# An antibody Fv against a Moraxellaceae antirepressor protein

The target was an antirepressor protein C-terminal domain-containing protein from Moraxellaceae. The site in question combined a helical surface rich in basic residues with neighbouring strands and loops.

Target sequence: MIQQNLPFVPVKSAGTTPSYCLSTVAKMLQLSPRKFIQWLATNHYIFKRQSQSAWEAYQSHVNSNLLTHHMIRIEHRSGEVSFEMQVRVTDKGINHFTQVLA

Starting Fv: VH: QVQLQESGPGLVAPSQSLSITCTVSGFSHTDYEDNWVRQPPGKGLEWLGMILSDGTTFYNSALKSRLSISKDNSKSQVFLKMNSLHTDDTARYYCAREYEINRSYWGQGTTLTVSS VL: DIVLTQSPASLSASVGETVTITCRASGNIDDDLAWYQQKQGKSPQLLVYYADDLGDGVPSRFSGSGSGTQYSLKINSLQPEDFGSYYCQHLDFDQRTFGGGTKLEIK

Predicted structure:
Amino acid sequence: MIQQNLPFVPVKSAGTTPSYCLSTVAKMLQLSPRKFIQWLATNHYIFKRQSQSAWEAYQSHVNSNLLTHHMIRIEHRSGEVSFEMQVRVTDKGINHFTQVLA
Amino acid sequence: QVQLQESGPGLVAPSQSLSITCTVSGFSHTDYEDNWVRQPPGKGLEWLGMILSDGTTFYNSALKSRLSISKDNSKSQVFLKMNSLHTDDTARYYCAREYEINRSYWGQGTTLTVSS
Amino acid sequence: DIVLTQSPASLSASVGETVTITCRASGNIDDDLAWYQQKQGKSPQLLVYYADDLGDGVPSRFSGSGSGTQYSLKINSLQPEDFGSYYCQHLDFDQRTFGGGTKLEIK
């Protein structure tokens, strides 16, 4: 923590514990985001339902609180609205991946 | 609809402090990474800093001593504070919310003029 | 900190031409590079991330390439809406440096 001391943002700031996008976690671990995401897929942490869909976390890793999801509302240039899943990593997940990838 | 809107003082004297607010709407969560970027008239983009979902901040190393970024999740607001203003700090100031490295949402920016 | 040097600083081209803009990093950035387009009076918009992945809704006439310290943005078959400024950005964890920019003007 450089500018703000730990402790973290209060637990109630989104109604949940803080979570982080995959690219941020990769950089915390000093890994290429592309390589980290591929490693997660190869090791069955995340998957895609179809080749063009968003990444999703396997339910066992959601249940163990390593990974979670955000749902993002997207307004396209056409005016259409769609919703997209985003895989996030919890603090527990960061600790887990630090140990496994050390 | 996602919207980021910057609001600030417009005109400030040298040596004073700047405070700019970014108000965010259209997201169902507040747990995101937010950036501040500025652009002096006729010049390029300059990254100022960011705040992570857990409140951790990082700053442009050249400006770090003068910058402070904070947020208020209950109001969906992100704040930029800059002390000891110079005329060189005249610029358009943007906030940007990063969903992922492949997608970000930008405000339209607010102009700060530093002049006596 | 990594310094990004864009070239050329400005470029004139005609509709239908193909242009290439370069971004050179002062050290290896391992493809952690994005390209942005900024039209006059507008906010920047992401074109490319991870050096060669297209952003959402970006036309396929845009492509990124490179590795290590040398990166390029290529625009095939230039359209009228492509004129504006282009910036590369290194997306390091704690420093998000922009290049100096390239202004693309109609010839």
């Amino acid at each position: 923590m450089i500018q703000q001391n730990l402790p973290f943002v209060p637990v109630k700031s989104a109604g949940t514990t803080p979570s982080y996008c995959l690219s941020t976690v990769a950089k915390m671990l000093q890994l290429s985001p592309r390589k980290f995401i591929q490693w997660l897929a190869t090791n069955h942490y995340i998957f895609k339902r179809q080749s063009q869909s968003a990444w999703e976390a396997y339910q066992s890793h959601v249940n163990s609180n390593l990974l979670t999801h955000h749902m993002i509302r997207i307004e396209h240039r056409s005016g259409e609205v769609s919703f997209e899943m985003q895989v996030r990593v919890t603090d527990k997940g960061i600790n887990h991946f630090t140990q496994v990838l050390a | 609809q996602v919207q980021l809107q910057e609001s600030g003082p417009g005109l400030v004297a040298p040596s004073q402090s700047l405070s700019i607010t970014c108000t965010v709407s259209g997201f169902s969560h507040t747990d995101y990474e937010d950036n501040w970027v500025r652009q002096p008239p006729g010049k390029g983009l300059e990254w100022l800093g960011m705040i992570l979902s857990d409140g951790t901040t990082f700053y442009n190393s050249a400006l770090k001593s003068r910058l402070s970024i904070s947020k208020d999740n209950s109001k969906s607001q992100v704040f930029l504070k800059m002390n000891s203003l110079h005329t060189d700090d005249t610029a358009r100031y943007y906030c940007a919310r990063e969903y992922e490295i492949n997608r970000s949402y930008w405000g339209q920016g607010t102009t700060l003029t530093v002049s006596s | 900190d990594i310094v990004l040097t864009q070239s050329p600083a400005s470029l004139s081209a005609s509709v239908g031409e193909t242009v290439t803009i370069t971004c050179r990093a002062s050290g290896n950035i391992d493809d952690d590079l994005a390209w942005y387009q900024q039209k006059q009076g507008k906010s920047p918009q992401l074109l490319v991330y991870y050096a060669d992945d297209l952003g959402d809704g970006v036309p396929s006439r845009f492509s990124g390439s490179g590795s290590g310290t040398q990166y390029s943005l290529k625009i095939n078959s230039l359209q009228p809406e492509d004129f504006g400024s282009y910036y590369c950005q290194h997306l390091d964890f704690d420093q998000r440096t922009f290049g100096g920019g390239t202004k693309l003007e109609i010839k």

Binder residues carry the prefix H: for the heavy chain or L: for the light chain, while target residues have no prefix. Numbering runs sequentially along each chain and follows no antibody scheme. Every structure and every effect on binding was computed, and none was measured.

In the starting model, the heavy chain met the target's Ser19 loop and its strands, forming salt bridges with Glu84 and Arg88. The light chain faced the helical part, where its aspartates paired with Lys27 and Arg34. Each candidate was made from the parent sequence, meaning the best design up to that point, and was compared with it.

## The first two heavy-chain loops

The first candidate combined H:D31Y with H:G55P, and the modelled interaction got weaker. H:Asp31 in CDR-H1 had hydrogen-bonded to Ser19 and His70, and through its backbone to Arg88, whereas H:Gly55 in CDR-H2 had no lasting contact. The candidate could not be placed reliably on the target, so its contacts offered no explanation. Either the loss of a small hydrogen-bond acceptor or the stiffening of a glycine position could have mattered.

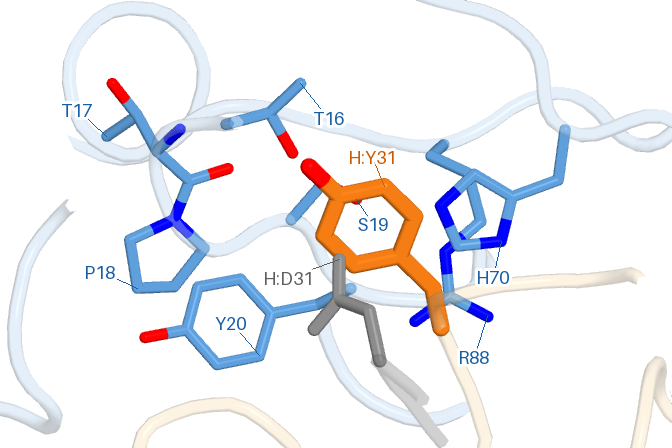
H:D31Y laid onto the earlier pose near Ser19, His70 and Arg88, with the old side chain in gray, the new one in orange and target residues in blue. The close-ups each come from a single predicted structure, whose polar contacts are dashed; the text follows the consensus of the predictions, so the two can differ.

Pairing H:E33D with H:G55E was predicted to boost binding greatly. H:Glu33 had formed a salt bridge with Arg88. The aspartate, one methylene shorter, paired with Lys27 instead, and both hydrogen-bonded to and rested against Thr24. The whole Fv shifted, bringing H:Met50 against Lys27 and H:Leu52 against Lys27 and Met28, while CDR-H1 gave up contacts with Ser19, His70 and Met71. Position 55 still had no steady partner, which made Asp33 the likelier cause, although the swaps were not separated. This candidate became the parent sequence.

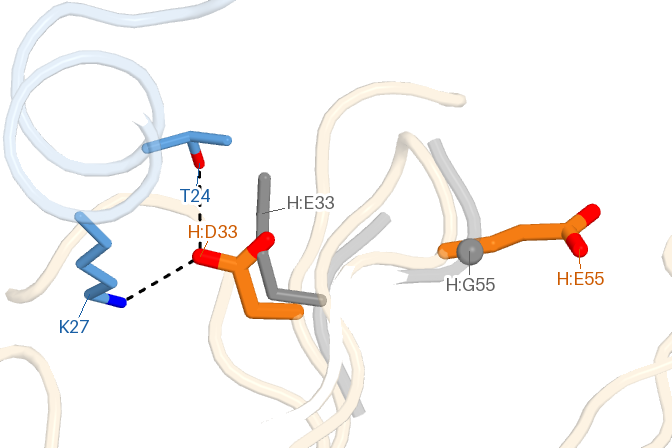
H:E33D and H:G55E with Thr24 and Lys27, the old binder laid onto the new pose.

## CDR-L1 at the Ser32 loop

With L:D32A, the modelled interaction became much weaker. In the shifted pose, L:Asp32 had hydrogen-bonded to the target's Ser32 and to the backbone of Arg34, and alanine kept neither bond. Some heavy-chain packing against Tyr20 and Thr24 also disappeared. A carboxylate is well suited to the exposed backbone amides at the start of a helix, so this aspartate probably helped hold the Fv in register.

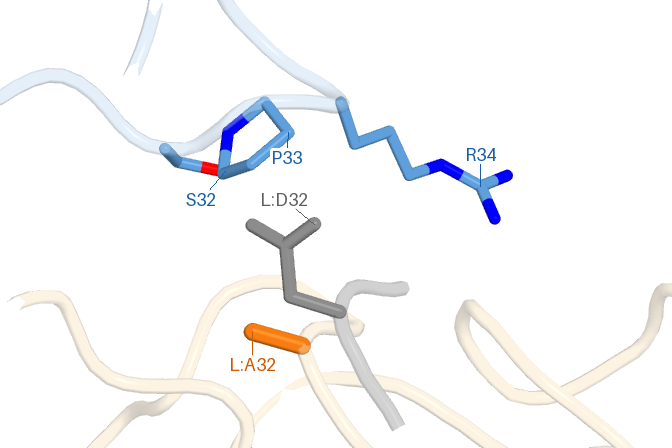
L:D32A beside the target's Ser32, Pro33 and Arg34.

## The heavy chain from Tyr20 to Gln86

The single swap H:D54N strengthened the modelled interaction and was carried forward. Asparagine lay against Tyr20 and Met28 just as aspartate had, and H:Glu100 gained packing against Gln86. The local contacts therefore did not explain the gain, though a neutral amide plausibly cost less to bury beside these largely nonpolar side chains.

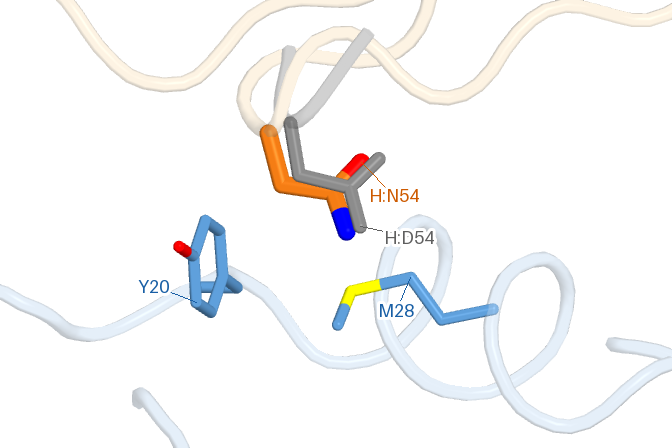
H:D54N next to Tyr20 and Met28.

H:D33E together with H:Y99H was predicted to diminish binding. Glutamate still reached Thr24 and Lys27, but its packing moved from the threonine to the lysine. In CDR-H3, histidine kept the tyrosine's contact with Ile72 and its hydrogen bond to Gln86, yet no longer packed against Gln86. H:Asp31 also traded a salt bridge with Arg88 for a hydrogen bond to Thr24. The longer acid, the smaller ring or both may have loosened the fit.

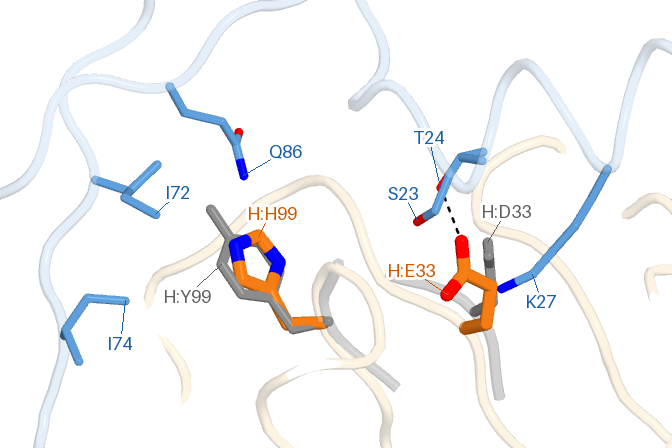
H:D33E and H:Y99H among Thr24, Lys27, Ile72 and Gln86.

Shortening a CDR-H3 acid with H:E100D left predicted binding about the same. Both residues touched Cys21 and hydrogen-bonded to Gln86. Aspartate lost the packing against Gln86 but added a hydrogen bond to Ser23, apparently an even exchange. The parent sequence kept its glutamate.

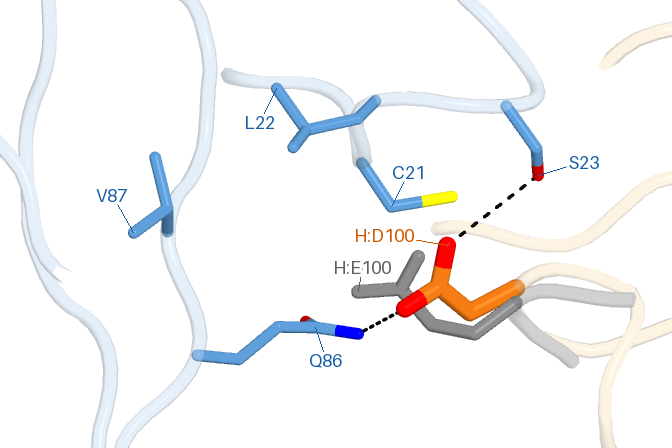
H:E100D near Cys21, Ser23 and Gln86.

## Both chains around the Lys27 helix

A candidate carrying H:L52S and L:D32H made the modelled interaction far weaker. H:Leu52 had covered Lys27 and Met28, whereas serine only grazed the lysine. Histidine kept a hydrogen bond to the target's Ser32 but lacked the one to the Arg34 backbone. The Fv moved, and H:Asp33 lost its hydrogen bond to Thr24. Since each swap removed something, the loss could not be assigned to either alone.

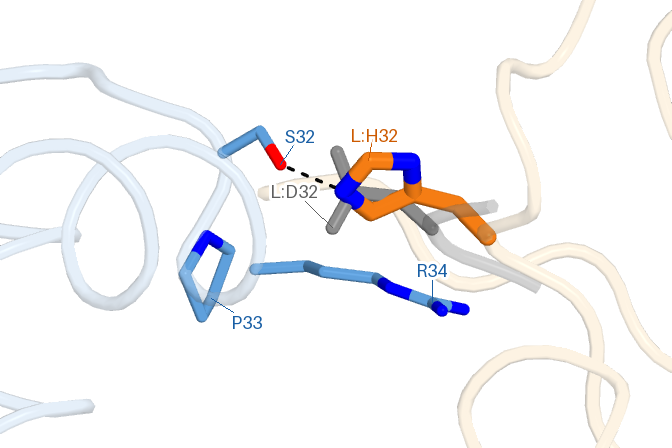
L:D32H with the target's Ser32, Pro33 and Arg34.

H:L52F with L:F93R was predicted to diminish binding sharply. The new phenylalanine touched Phe8 and Lys27 but left Met28. In CDR-L3, L:Phe93 had rested on Lys27 and Gln30, which arginine merely brushed. Again the pose changed and the bond between H:Asp33 and Thr24 broke. The ring may have fitted poorly in the leucine's place, and a positive charge beside Lys27 may have added to the cost.

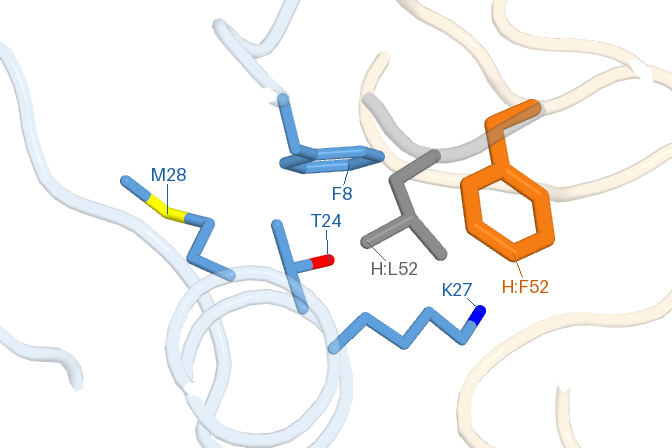
H:L52F among Phe8, Thr24, Lys27 and Met28.

When H:S53P and L:F93Y were introduced together, the modelled interaction got stronger. Serine had touched only Tyr20, while proline lay against Thr24 as well. Tyrosine preserved the ring's contacts with Lys27 and Gln30 and extended them to Leu31. Elsewhere H:Val2 engaged Glu75 and H:Tyr99 reached Cys21, while H:Asp31 let go of Cys21 and H:Asn54 of Tyr20. Both swaps widened their own packing, and proline may also have steadied CDR-H2, but their shares were unknown. Both entered the parent sequence.

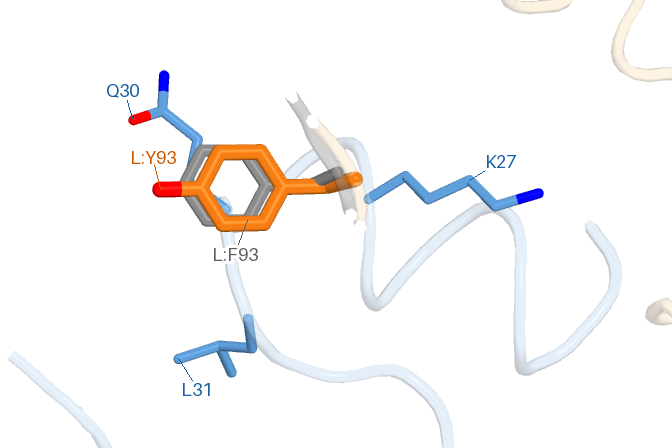
L:F93Y alongside Lys27, Gln30 and Leu31.

## CDR-H3 against the strands

H:R103Y was predicted to boost binding, and the parent sequence took it up. The arginine had paired with Glu84 in the starting model, but by this stage it only leaned on Ile74. Tyrosine kept that contact and hydrogen-bonded to Glu84. H:Tyr105 also gained a bond to the Glu75 backbone, while H:Tyr99 lost its bond to Gln86. A ring tipped with a hydroxyl seemed to suit a spot where a hydrophobic side chain lay beside an acid.

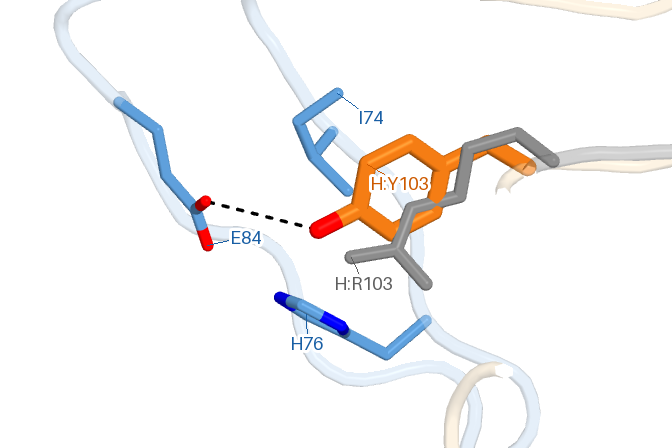
H:R103Y near Ile74, His76 and Glu84.

## Light-chain charges near the lysines

Predicted binding was essentially unchanged by L:D30L, which was not kept. L:Asp30 had packed against Lys35 and formed a salt bridge with it, whereas leucine made only glancing contact with Ser32, Arg34 and Lys35. That bridge was apparently worth little, as often happens when water can satisfy both charges.

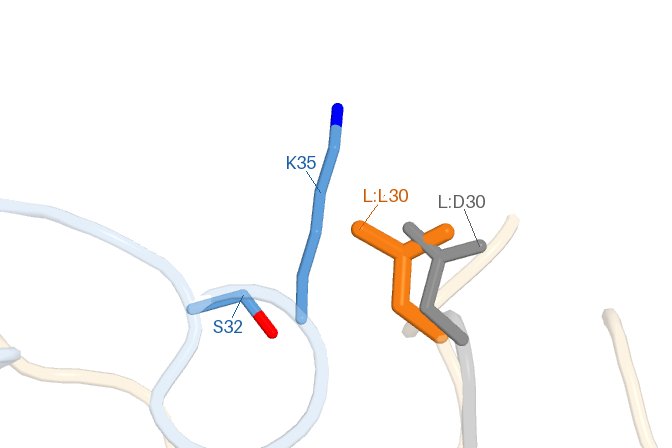
L:D30L with the target's Ser32 and Lys35.

L:R96K made no appreciable difference to the modelled interaction. Arginine had placed a positive charge close to Lys27, and lysine did the same, so any repulsion presumably persisted. Arginine stayed, and this candidate said nothing about removing the charge.

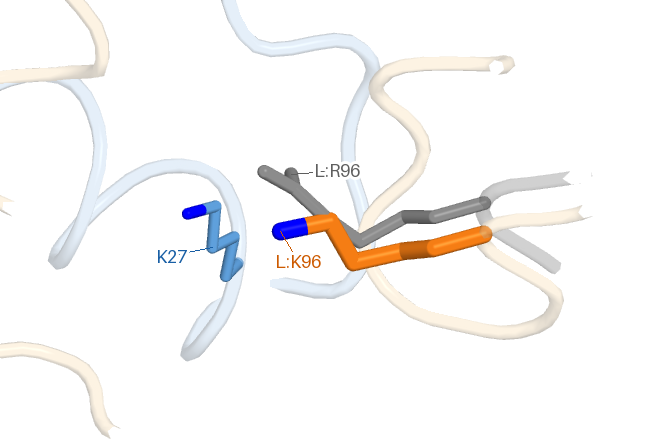
L:R96K close to Lys27.

## Heavy-chain loops from Tyr20 to Met28

The modelled interaction weakened greatly when H:D33E was combined with H:L52Y. Glutamate retained the hydrogen bond to Thr24 and the salt bridge with Lys27 but lost the packing against Thr24. Tyrosine, like phenylalanine before it, exchanged Met28 for Phe8, and H:Met50 came away from Lys27. All three replacements of H:Leu52 had thus lost Met28, which suggested that leucine's shape mattered, although each came with a second swap.

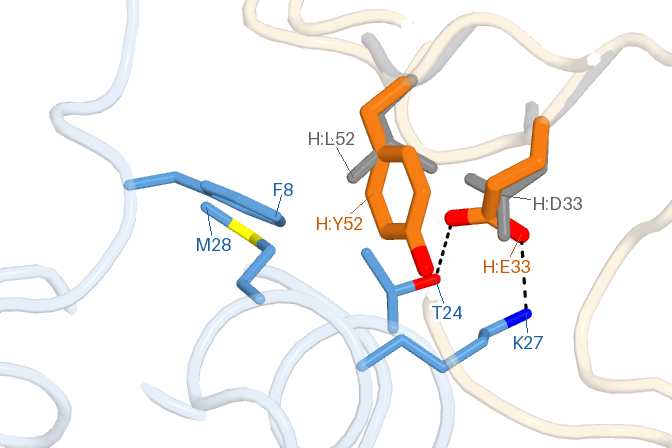
H:L52Y and H:D33E with Phe8, Thr24, Lys27 and Met28, the old binder laid onto the new pose.

H:P53Y plus H:E100Q was predicted to diminish binding severely. Tyrosine kept the proline's partners and added Met28, a reminder that touching more residues need not help. In the parent sequence, H:Glu100 had by now come to hydrogen-bond to the backbone of Leu22 and Ser23 and to the Ser23 side chain. Glutamine stayed against Cys21 but gave up those bonds for one to Gln86. Losing a carboxylate at the start of this helix was a plausible cause, though the bulkier tyrosine could also have disturbed the fit, since H:Asp33 no longer packed against Thr24.

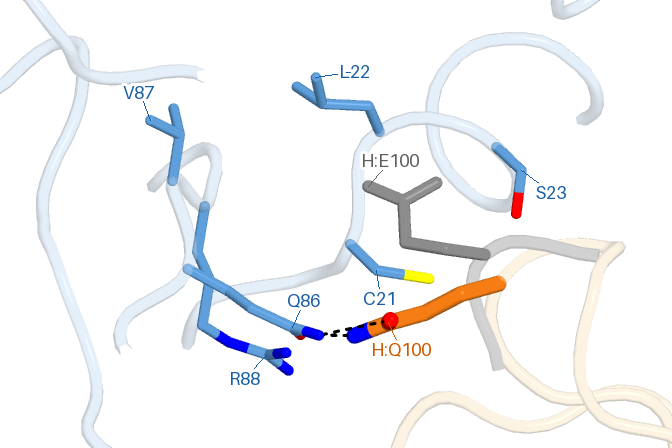
H:E100Q among Cys21, Leu22, Ser23 and Gln86.

## CDR-L1 and CDR-H2 on the helical surface

Under L:D32L, the modelled interaction got weaker. Leucine only skimmed Ser32 and Arg34, where aspartate had made hydrogen bonds, and packing was lost between L:Asp31 and Arg34 and between L:Tyr50 and Pro33. Taken with the alanine result, this suggested that the position needed polar bonds that nonpolar bulk could not replace.

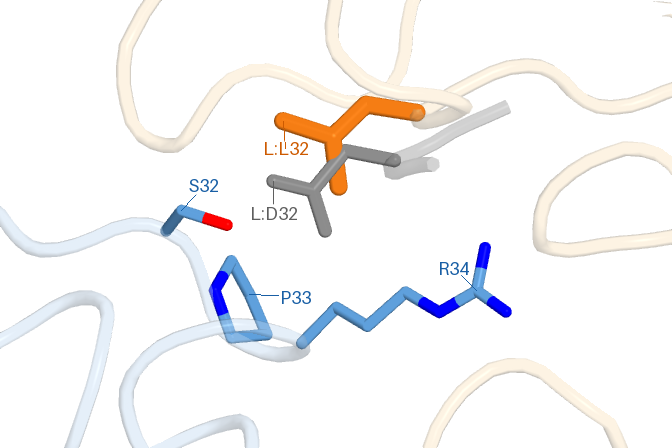
L:D32L facing the target's Ser32, Pro33 and Arg34.

The swap H:F58D was predicted to diminish binding. Phenylalanine had lain against Lys27, but aspartate found no stable partner despite its opposite charge. A lysine has a long hydrocarbon stem as well as a charged tip, and the ring had probably served by covering part of it.

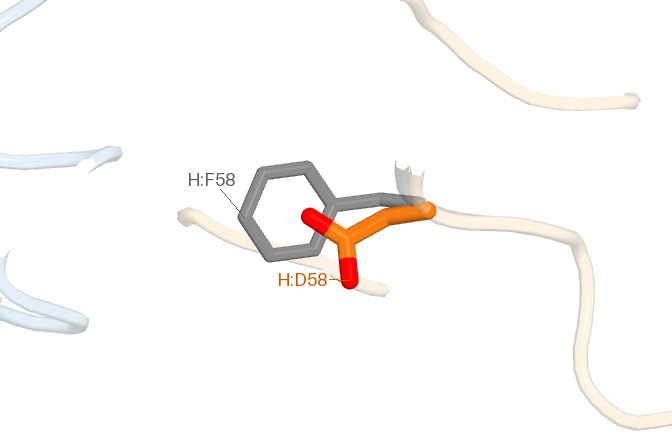
H:F58D with the old binder laid onto the new pose and no target residue near enough to be drawn.

## The whole interface

The best design was the candidate that introduced H:R103Y, which also carried H:E33D, H:S53P, H:D54N, H:G55E and L:F93Y. Its predicted binding was far stronger than that of the starting Fv, and its interface was modelled with confidence.

Final Fv: VH: QVQLQESGPGLVAPSQSLSITCTVSGFSHTDYDDNWVRQPPGKGLEWLGMILPNETTFYNSALKSRLSISKDNSKSQVFLKMNSLHTDDTARYYCAREYEINYSYWGQGTTLTVSS VL: DIVLTQSPASLSASVGETVTITCRASGNIDDDLAWYQQKQGKSPQLLVYYADDLGDGVPSRFSGSGSGTQYSLKINSLQPEDFGSYYCQHLDYDQRTFGGGTKLEIK

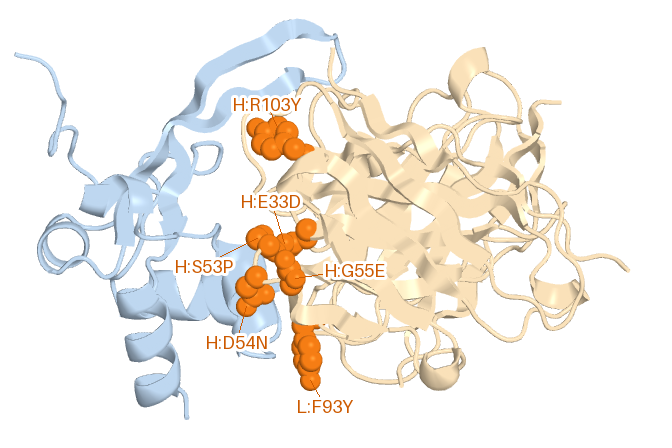
The final complex, with the target in pale blue, the binder in pale orange and side chains that differ from the start as orange spheres.

The predictions favoured a binder that surrounded Lys27 with both charge and packing. H:Asp33 and H:Glu98 supplied the salt bridges, while H:Met50, H:Leu52, H:Phe58 and L:Tyr93 supplied aliphatic and aromatic cover. Nearby, compact neutral residues at H:53 and H:54 suited the patch of Tyr20, Thr24 and Met28. Carboxylates that bonded to the target's backbone were preferred at L:32 and, less certainly, at H:100, where either acid served when they were compared. On the strands, the models favoured tyrosine at H:103 against Ile74 and Glu84, with H:Tyr99 resting on Ile72.

The clearest things to avoid were a nonpolar residue at L:32 and an acid in place of the ring at H:58. Paired swaps also argued, less directly, against replacing H:Leu52, lengthening H:Asp33 or putting arginine at L:93. The salt bridge from L:Asp30 to Lys35, by contrast, could be given up with little predicted effect.